# Fitting a minibinder to the head closure knob

How does a small protein grip a surface that is partly oily and partly charged? This site on the head closure knob sets a methionine-rich helix beside strands and loops bearing charged and polar groups. Covering nonpolar side chains is generally favorable, but polar groups stripped of water need new partners.

The target sequence: MDMVRMAIEAMYEDTCTIVEHRKTKEKGVVTYTDTVVLENQPCRLSFETITQAEKTDAASPVAQAVKLFVAPEVEIKSGSKIIVTHCGNSTEYTRSGVPGMHPTHQEIMLDLFKEWA

The starting binder, 75 residues long: NDADERLFPDVVELLREIEKDGLTDDEIEAYREEIYEFLEDAGESDPDEIVDDFFSFADALMQDALNRRAREEAR

In silico complex, binder last:
């Protein structure tokens, strides 16, 4: 197990930072804060090309499926901001759907981050 | 000793080869068996699950390599 996981993690050439929009309540007052819960986490960003049907909707960036590979212990809650640095470029994402959990890694589908929910 | 460190470079090299060139079905089958036997000898209770897990990740690497090669051959 450890050898396989270490080999997979050696292929993680990207990094991500996870930010949560946390609700805090102090003496009846609700305050929201942006809290970095993980920083510089090794990961791998992968793009899956969607079929040629996308050419009729040339303005839509949704034509690509975006996946994130990351260690299985990393908890990325629904609604979190996922800032991935890939080849020197940082892009903000959010989690789409349910993670594909494996003993040695997890796969997380991503959508572009638009705004806090 | 350093047994984990010796095997780590071999498996990393496999993933790098998969990422660059992909593997044939025969090569995949051979590597699945080798990794299975290693895990079984190491006392893993579920070596099949770990092998499937490893090649689930490797599939993403192969998909990129195969797509790149197919585009070049098809022009």
């Amino acid at each position: 197990m450890d050898m396989v996981r270490m080999a997979i993690e050696a292929m993680y050439e990207d990094t991500c930072t996870i930010v949560e929009h946390r609700k805090t309540k102090e003496k009846g007052v609700v305050t929201y804060t942006d809290t970095v819960v993980l920083e510089n986490q090794p990961c791998r960003l992968s793009f899956e090309t969607i079929t040629q049907a996308e050419k009729t909707d040339a303005a839509s960036p949704v034509a690509q499926a975006v996946k994130l590979f990351v260690a299985p212990e990393v908890e990325i809650k629904s609604g979190s901001k996922i800032i991935v640095t890939h080849c020197g470029n940082s892009t903000e994402y959010t989690r789409s759907g349910v993670p594909g959990m494996h003993p040695t890694h997890q796969e997380i589908m991503l959508d572009l981050f638009k705004e806090w929910a | 000793n350093d047994a984990d460190e010796r095997l780590f470079p071999d498996v990393v090299e496999l993933l790098r080869e998969i990422e660059k060139d992909g593997l044939t079905d025969d090569e995949i089958e051979a590597y699945r068996e080798e990794i299975y036997e290693f895990l079984e000898d190491a006392g893993e209770s579920d070596p099949d699950e770990i092998v499937d897990d490893f090649f689930s990740f490797a599939d993403a690497l192969m998909q990129d390599a195969l797509n790149r090669r197919a585009r070049e051959e098809a022009r």

All structures here are computed, and every verdict on binding is a prediction from a modelled interface, not a measurement. Mutations are always in the binder, and each design is compared with the parent sequence, the best so far.

## Along the target's helix

Is phenylalanine 8 to tyrosine, where the binder's first helix rests on target Met6 and Ala7, a gain or a loss? Seemingly neither: predicted binding holds, and the parent sequence stays. Tyrosine keeps both contacts and also reaches Met3, suggesting that either ring serves.

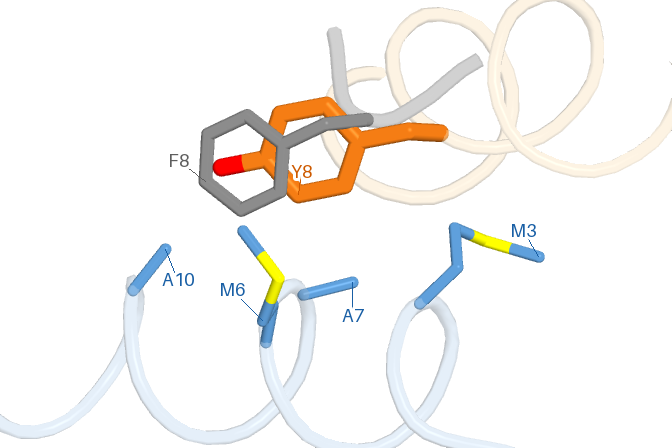
Phenylalanine 8 to tyrosine near target Met3, Met6, Ala7 and Ala10, with the old side chain gray, the new one orange and target residues blue. Each close-up shows one of several predicted models, with close polar atoms joined by dashes; the text goes by what most predictions agree on, which may be fewer bonds.

Binder Glu19 touches target Met11 and forms a salt bridge with Arg44, close to the like-charged Glu13. What would you expect from glutamate 19 to tryptophan? Expect far weaker binding, so we discard it. No reliable pose emerges, perhaps because a bulky, neutral ring cannot replace the charge pair.

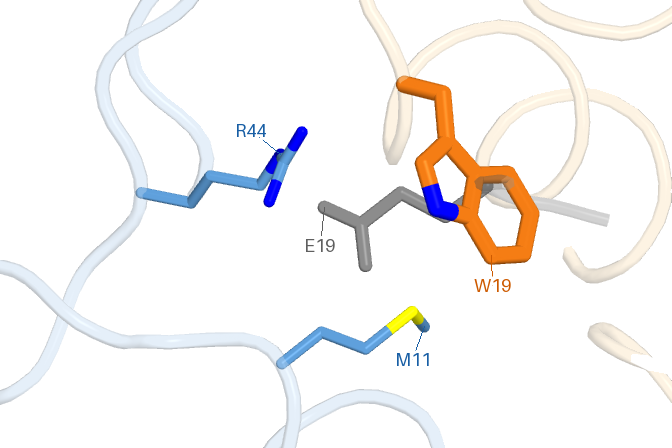
Glutamate 19 to tryptophan, with target Met11 and Arg44.

What do phenylalanine 38 to isoleucine and glutamate 49 to aspartate do, given that the originals touch target Met3 and Pro103, respectively? Nothing notable to predicted binding, and neither is kept. Binder Ile38 only grazes Met3 and Asp49 has no stable partner, so both original contacts look dispensable.

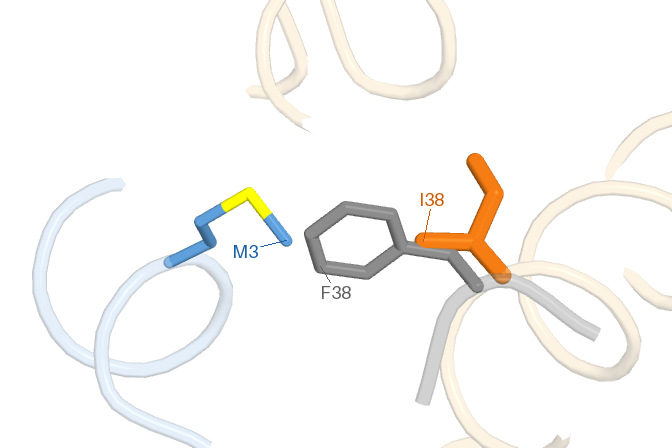
Phenylalanine 38 to isoleucine beside target Met3.

Would you call leucine 15 to methionine, against target Ala7, Ile8 and Met11, a gain or a loss? The prediction is a wash, and leucine stays. Methionine covers the same residues, a plausible reason for the tie. Elsewhere, binder Asn67 gains hydrogen bonds to target Phe47 and Thr49, while binder Leu7 leaves Met3.

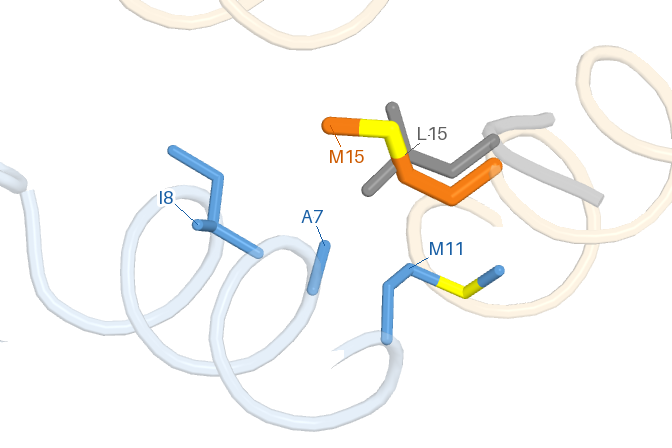
Leucine 15 to methionine, with target Ala7, Ile8 and Met11.

Binder Val11 lies against target Met3 and Ala7, and binder Phe54 against Val4. What should follow from valine 11 to isoleucine with phenylalanine 54 to isoleucine? Expect stronger binding; both enter the parent sequence. Ile11 touches Ala7 and Ile54 keeps Val4, while binder Ser56 gains a hydrogen bond to target His105, and binder Asn67 bonds to Thr49 and the Phe47 backbone. The helices may seat better, though neither mutation can be credited alone.

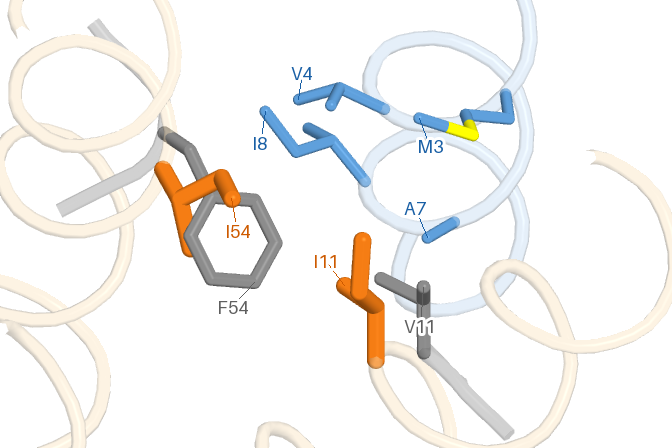
Valine 11 and phenylalanine 54 to isoleucine, with target Met3, Val4, Ala7 and Ile8.

Binder Asp4 now touches target Met3, Phe8 covers Met3, Met6 and Ala7, and Glu19 still pairs with Arg44. What do aspartate 4 to glutamate, phenylalanine 8 to tyrosine and glutamate 19 to aspartate do together? They tighten the modelled interaction, and all carry forward. Glu4 reaches the target's Met1 backbone with a hydrogen bond, the other two keep their partners, and binder Asp64 engages target Ser46 and Phe47. Tyrosine alone was neutral earlier, so the acidic mutations may matter more.

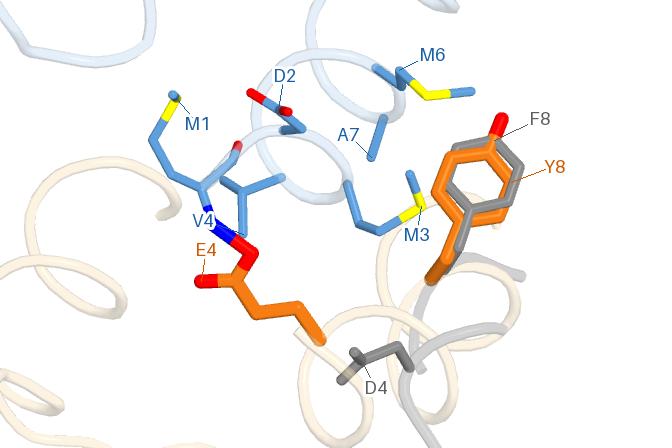
Phenylalanine 8 to tyrosine and aspartate 4 to glutamate, near target Met1, Met3, Met6 and Ala7.

Is there a gain or a loss in combining glutamate 17 to lysine, phenylalanine 38 to alanine and isoleucine 50 to valine? The first two positions have no lasting target contact, and the third just brushes Val4. A gain is predicted, and we keep all three. Binder Val50 settles against target Met1 and Val4, and binder Ile11 also reaches Val4. Closer packing may help, but positions 17 and 38, still outside the interface, could contribute indirectly.

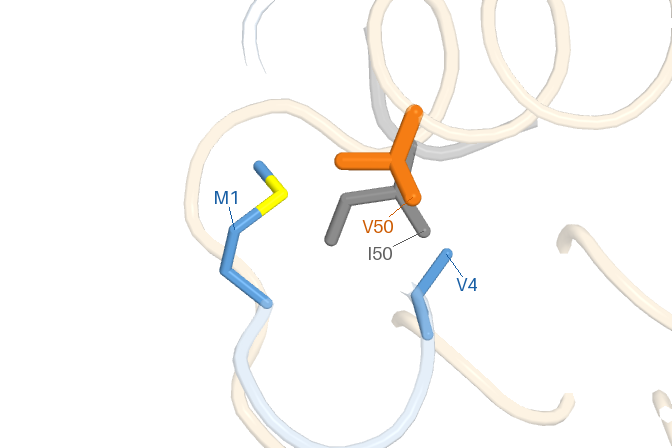
Isoleucine 50 to valine, with target Met1 and Val4.

## The central patch and its surroundings

Binder Tyr8 covers target Met3, Met6 and Ala7; Asp53 touches Pro103; and Phe57 nestles among Ile8, Met11, Tyr12, Arg44 and Phe69. What would you expect from tyrosine 8 to valine, aspartate 53 to glycine and phenylalanine 57 to lysine? Expect weaker binding; the parent sequence stands. The binder adopts a different pose, with Val8 against target Arg44 and Phe69 and the other two positions disengaged. Losing both rings plausibly undermines the original seating, and glycine may loosen the helix.

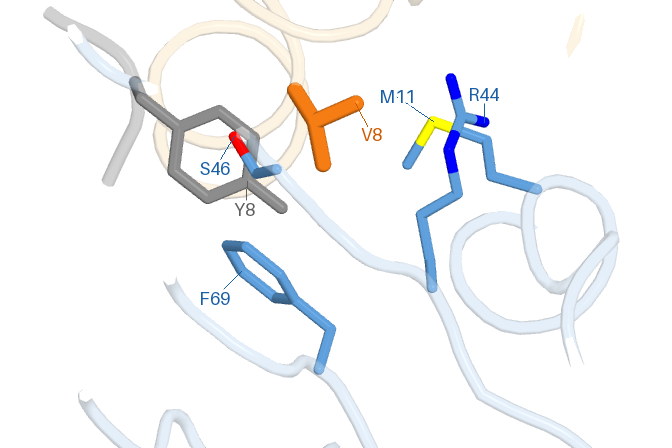
Tyrosine 8 to valine, with the old binder laid onto the new pose near target Met11, Arg44, Ser46 and Phe69.

What happens with arginine 16 to lysine, against target Met11, plus serine 45 to glutamate, in a loop without steady contact? The predicted interaction loosens, and both are dropped. Binder Lys16 still touches Met11 and Glu45 finds no partner. Binder Ile11 loses Val4 while Asp53 gains a hydrogen bond to target Thr104, leaving no clear explanation.

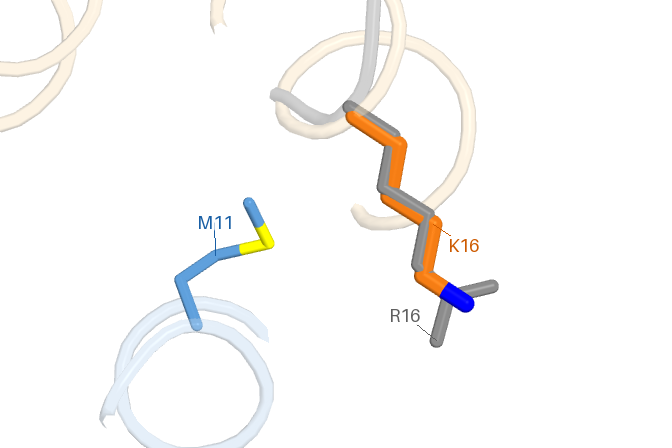
Arginine 16 to lysine beside target Met11.

Is glycine 22 to proline, in a loop off the interface, a gain or a loss? A predicted loss, so glycine stays. Proline also makes no stable contact; its restricted backbone may suit this turn poorly.

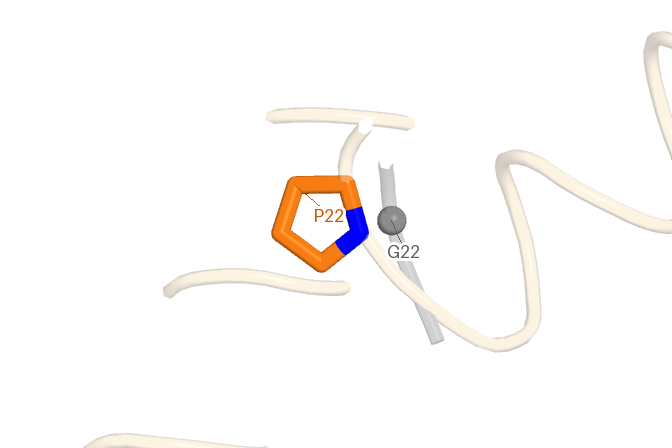
Glycine 22 to proline, with no target residue near enough to draw.

Binder Asp19 and Asp64 both form salt bridges with target Arg44, and Asp64 also hydrogen-bonds to Ser46 and the Phe47 backbone. What should aspartate 19 to leucine with aspartate 64 to serine bring? Expect weaker binding, so both aspartates stay. The replacements only skim the target. Losing those polar interactions is the likely cost, though we cannot divide it between the mutations.

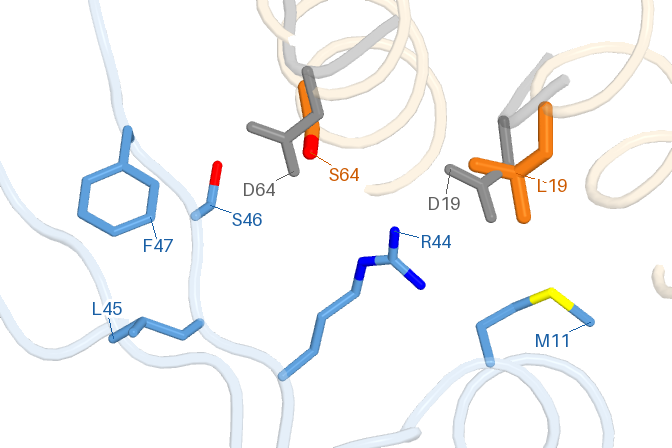
Aspartate 64 to serine and aspartate 19 to leucine, near target Met11, Arg44, Ser46 and Phe47.

What do tyrosine 8 to alanine, arginine 16 to serine and glutamate 44 to aspartate do? The tyrosine spans target Met3, Met6 and Ala7, the arginine meets Met11, and the glutamate brushes Met1. The modelled interaction loosens, and none is kept. Binder Ala8 retains only Met3, Ser16 scarcely reaches Met11, and Asp44 loses contact. Together, the shorter side chains probably cover too little nonpolar surface.

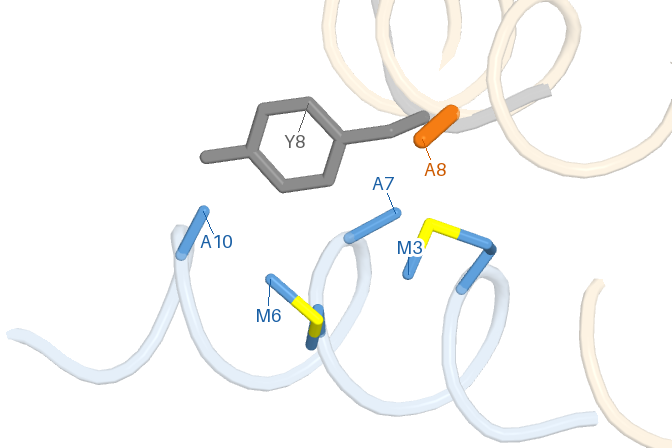
Tyrosine 8 to alanine, with target Met3, Met6, Ala7 and Ala10.

Would you judge alanine 30 to glycine, with no steady target contact in the binder's second helix, a gain or a loss? Neither is predicted, and alanine stays. Glycine remains off the interface and seems tolerated, while binder Asp53 picks up a hydrogen bond to target His102.

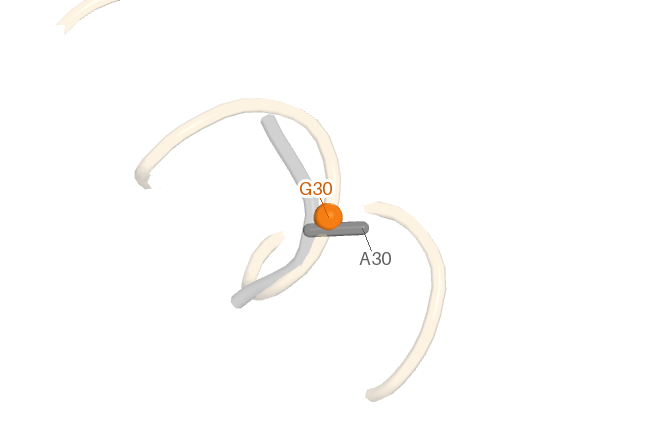
Alanine 30 to glycine, with no target residue close enough to show.

Beside binder Phe57, with its cluster of partners from target Ile8 to Phe69, binder Leu61 touches Met11 and Arg44. What would you expect from phenylalanine 57 to tryptophan with leucine 61 to lysine? Expect far weaker binding; we reject the pair. No dependable pose is found. The larger ring may crowd the patch, or lysine may repel Arg44.

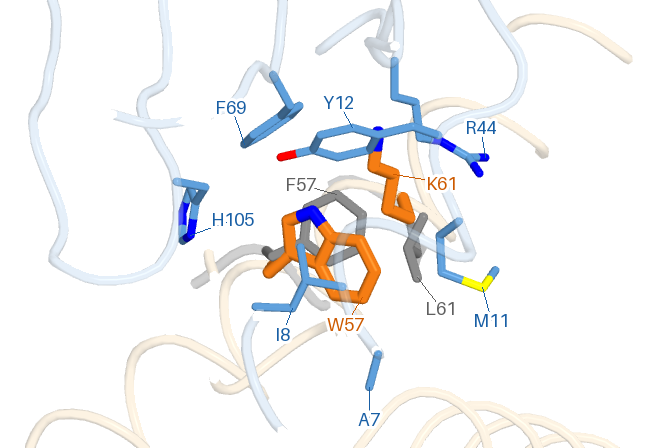
Phenylalanine 57 to tryptophan and leucine 61 to lysine, laid onto the earlier pose near target Ile8, Met11, Tyr12, Arg44 and Phe69.

## The target's amino terminus and the helix behind the interface

What does valine 50 to leucine do, where the binder's third helix meets target Met1 and Val4? It tightens the predicted interaction and joins the parent sequence. Leucine keeps only Met1, but binder Leu7, Glu49 and Asp53 gain contacts with target Met3, Pro103 and the Thr104 backbone, respectively. Although binder Ser56 loses its bond to His105, a small overall adjustment may explain the benefit.

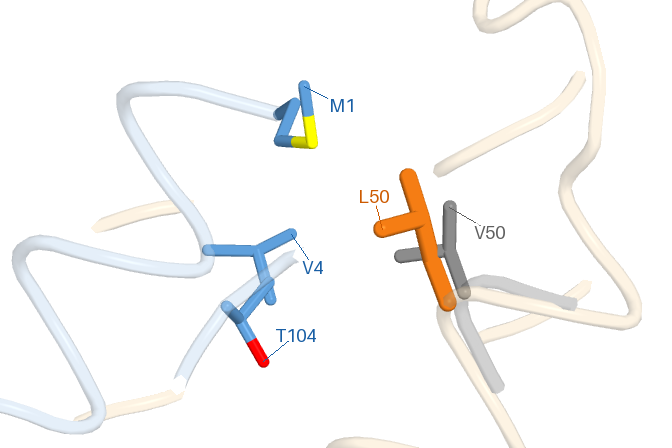
Valine 50 to leucine, with target Met1, Val4 and Thr104.

Is tyrosine 31 to leucine, a second-helix position without a stable target partner, a gain or a loss? The prediction is a loss, and tyrosine stays. Leucine has no partner either, and the small contact shifts elsewhere explain little. The ring may support the binder's own fold.

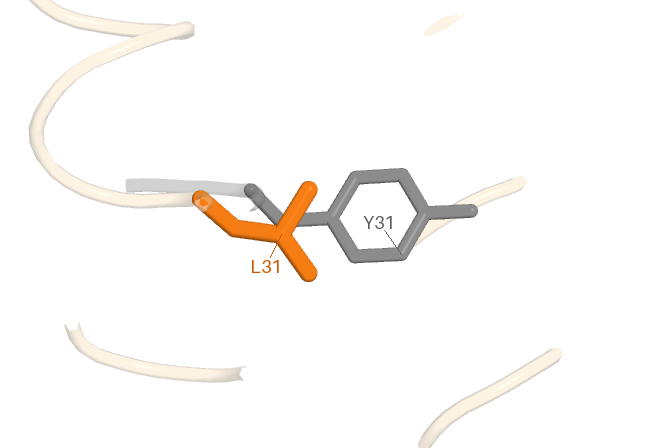
Tyrosine 31 to leucine, with no target residue within drawing range.

## The whole interface

The best design is the one that introduces Leu50, and it also carries Glu4, Tyr8, Ile11, Lys17, Asp19, Ala38 and Ile54. It is predicted to bind far better than the start.

Its sequence: NDAEERLYPDIVELLRKIDKDGLTDDEIEAYREEIYEALEDAGESDPDELVDDIFSFADALMQDALNRRAREEAR

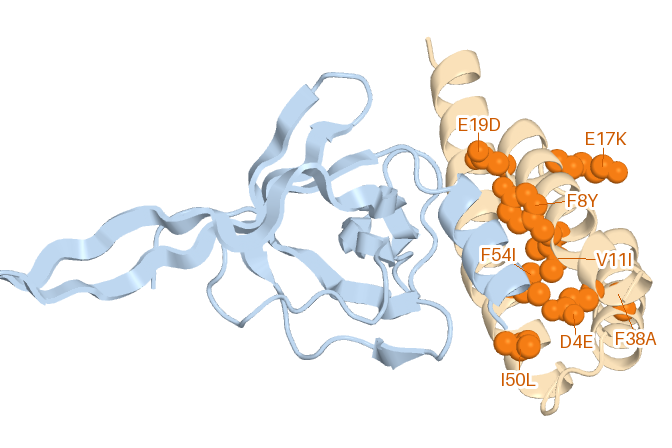
The final complex, with the target pale blue, the binder pale orange and side chains that differ from the start as orange spheres.

So what does this target want? Along its helix, from Met1 to Met11, the predictions favor a broad nonpolar cover: an aromatic ring at binder position 8, aliphatic side chains at 11, 15 and 54, and leucine at 50. At the center they favor keeping binder Phe57 and Leu61. Around target Arg44 they favor acidic residues at binder positions 19 and 64, with binder Asp53, Ser56 and Asn67 supplying hydrogen bonds along the polar edge.

The predictions disfavor designs that remove those acids, shrink positions 8 and 16 together, or put lysine into the central patch, although most of that evidence comes from combined mutations. They also favor leaving binder Gly22 and Tyr31 in place, since a residue can matter without touching the target.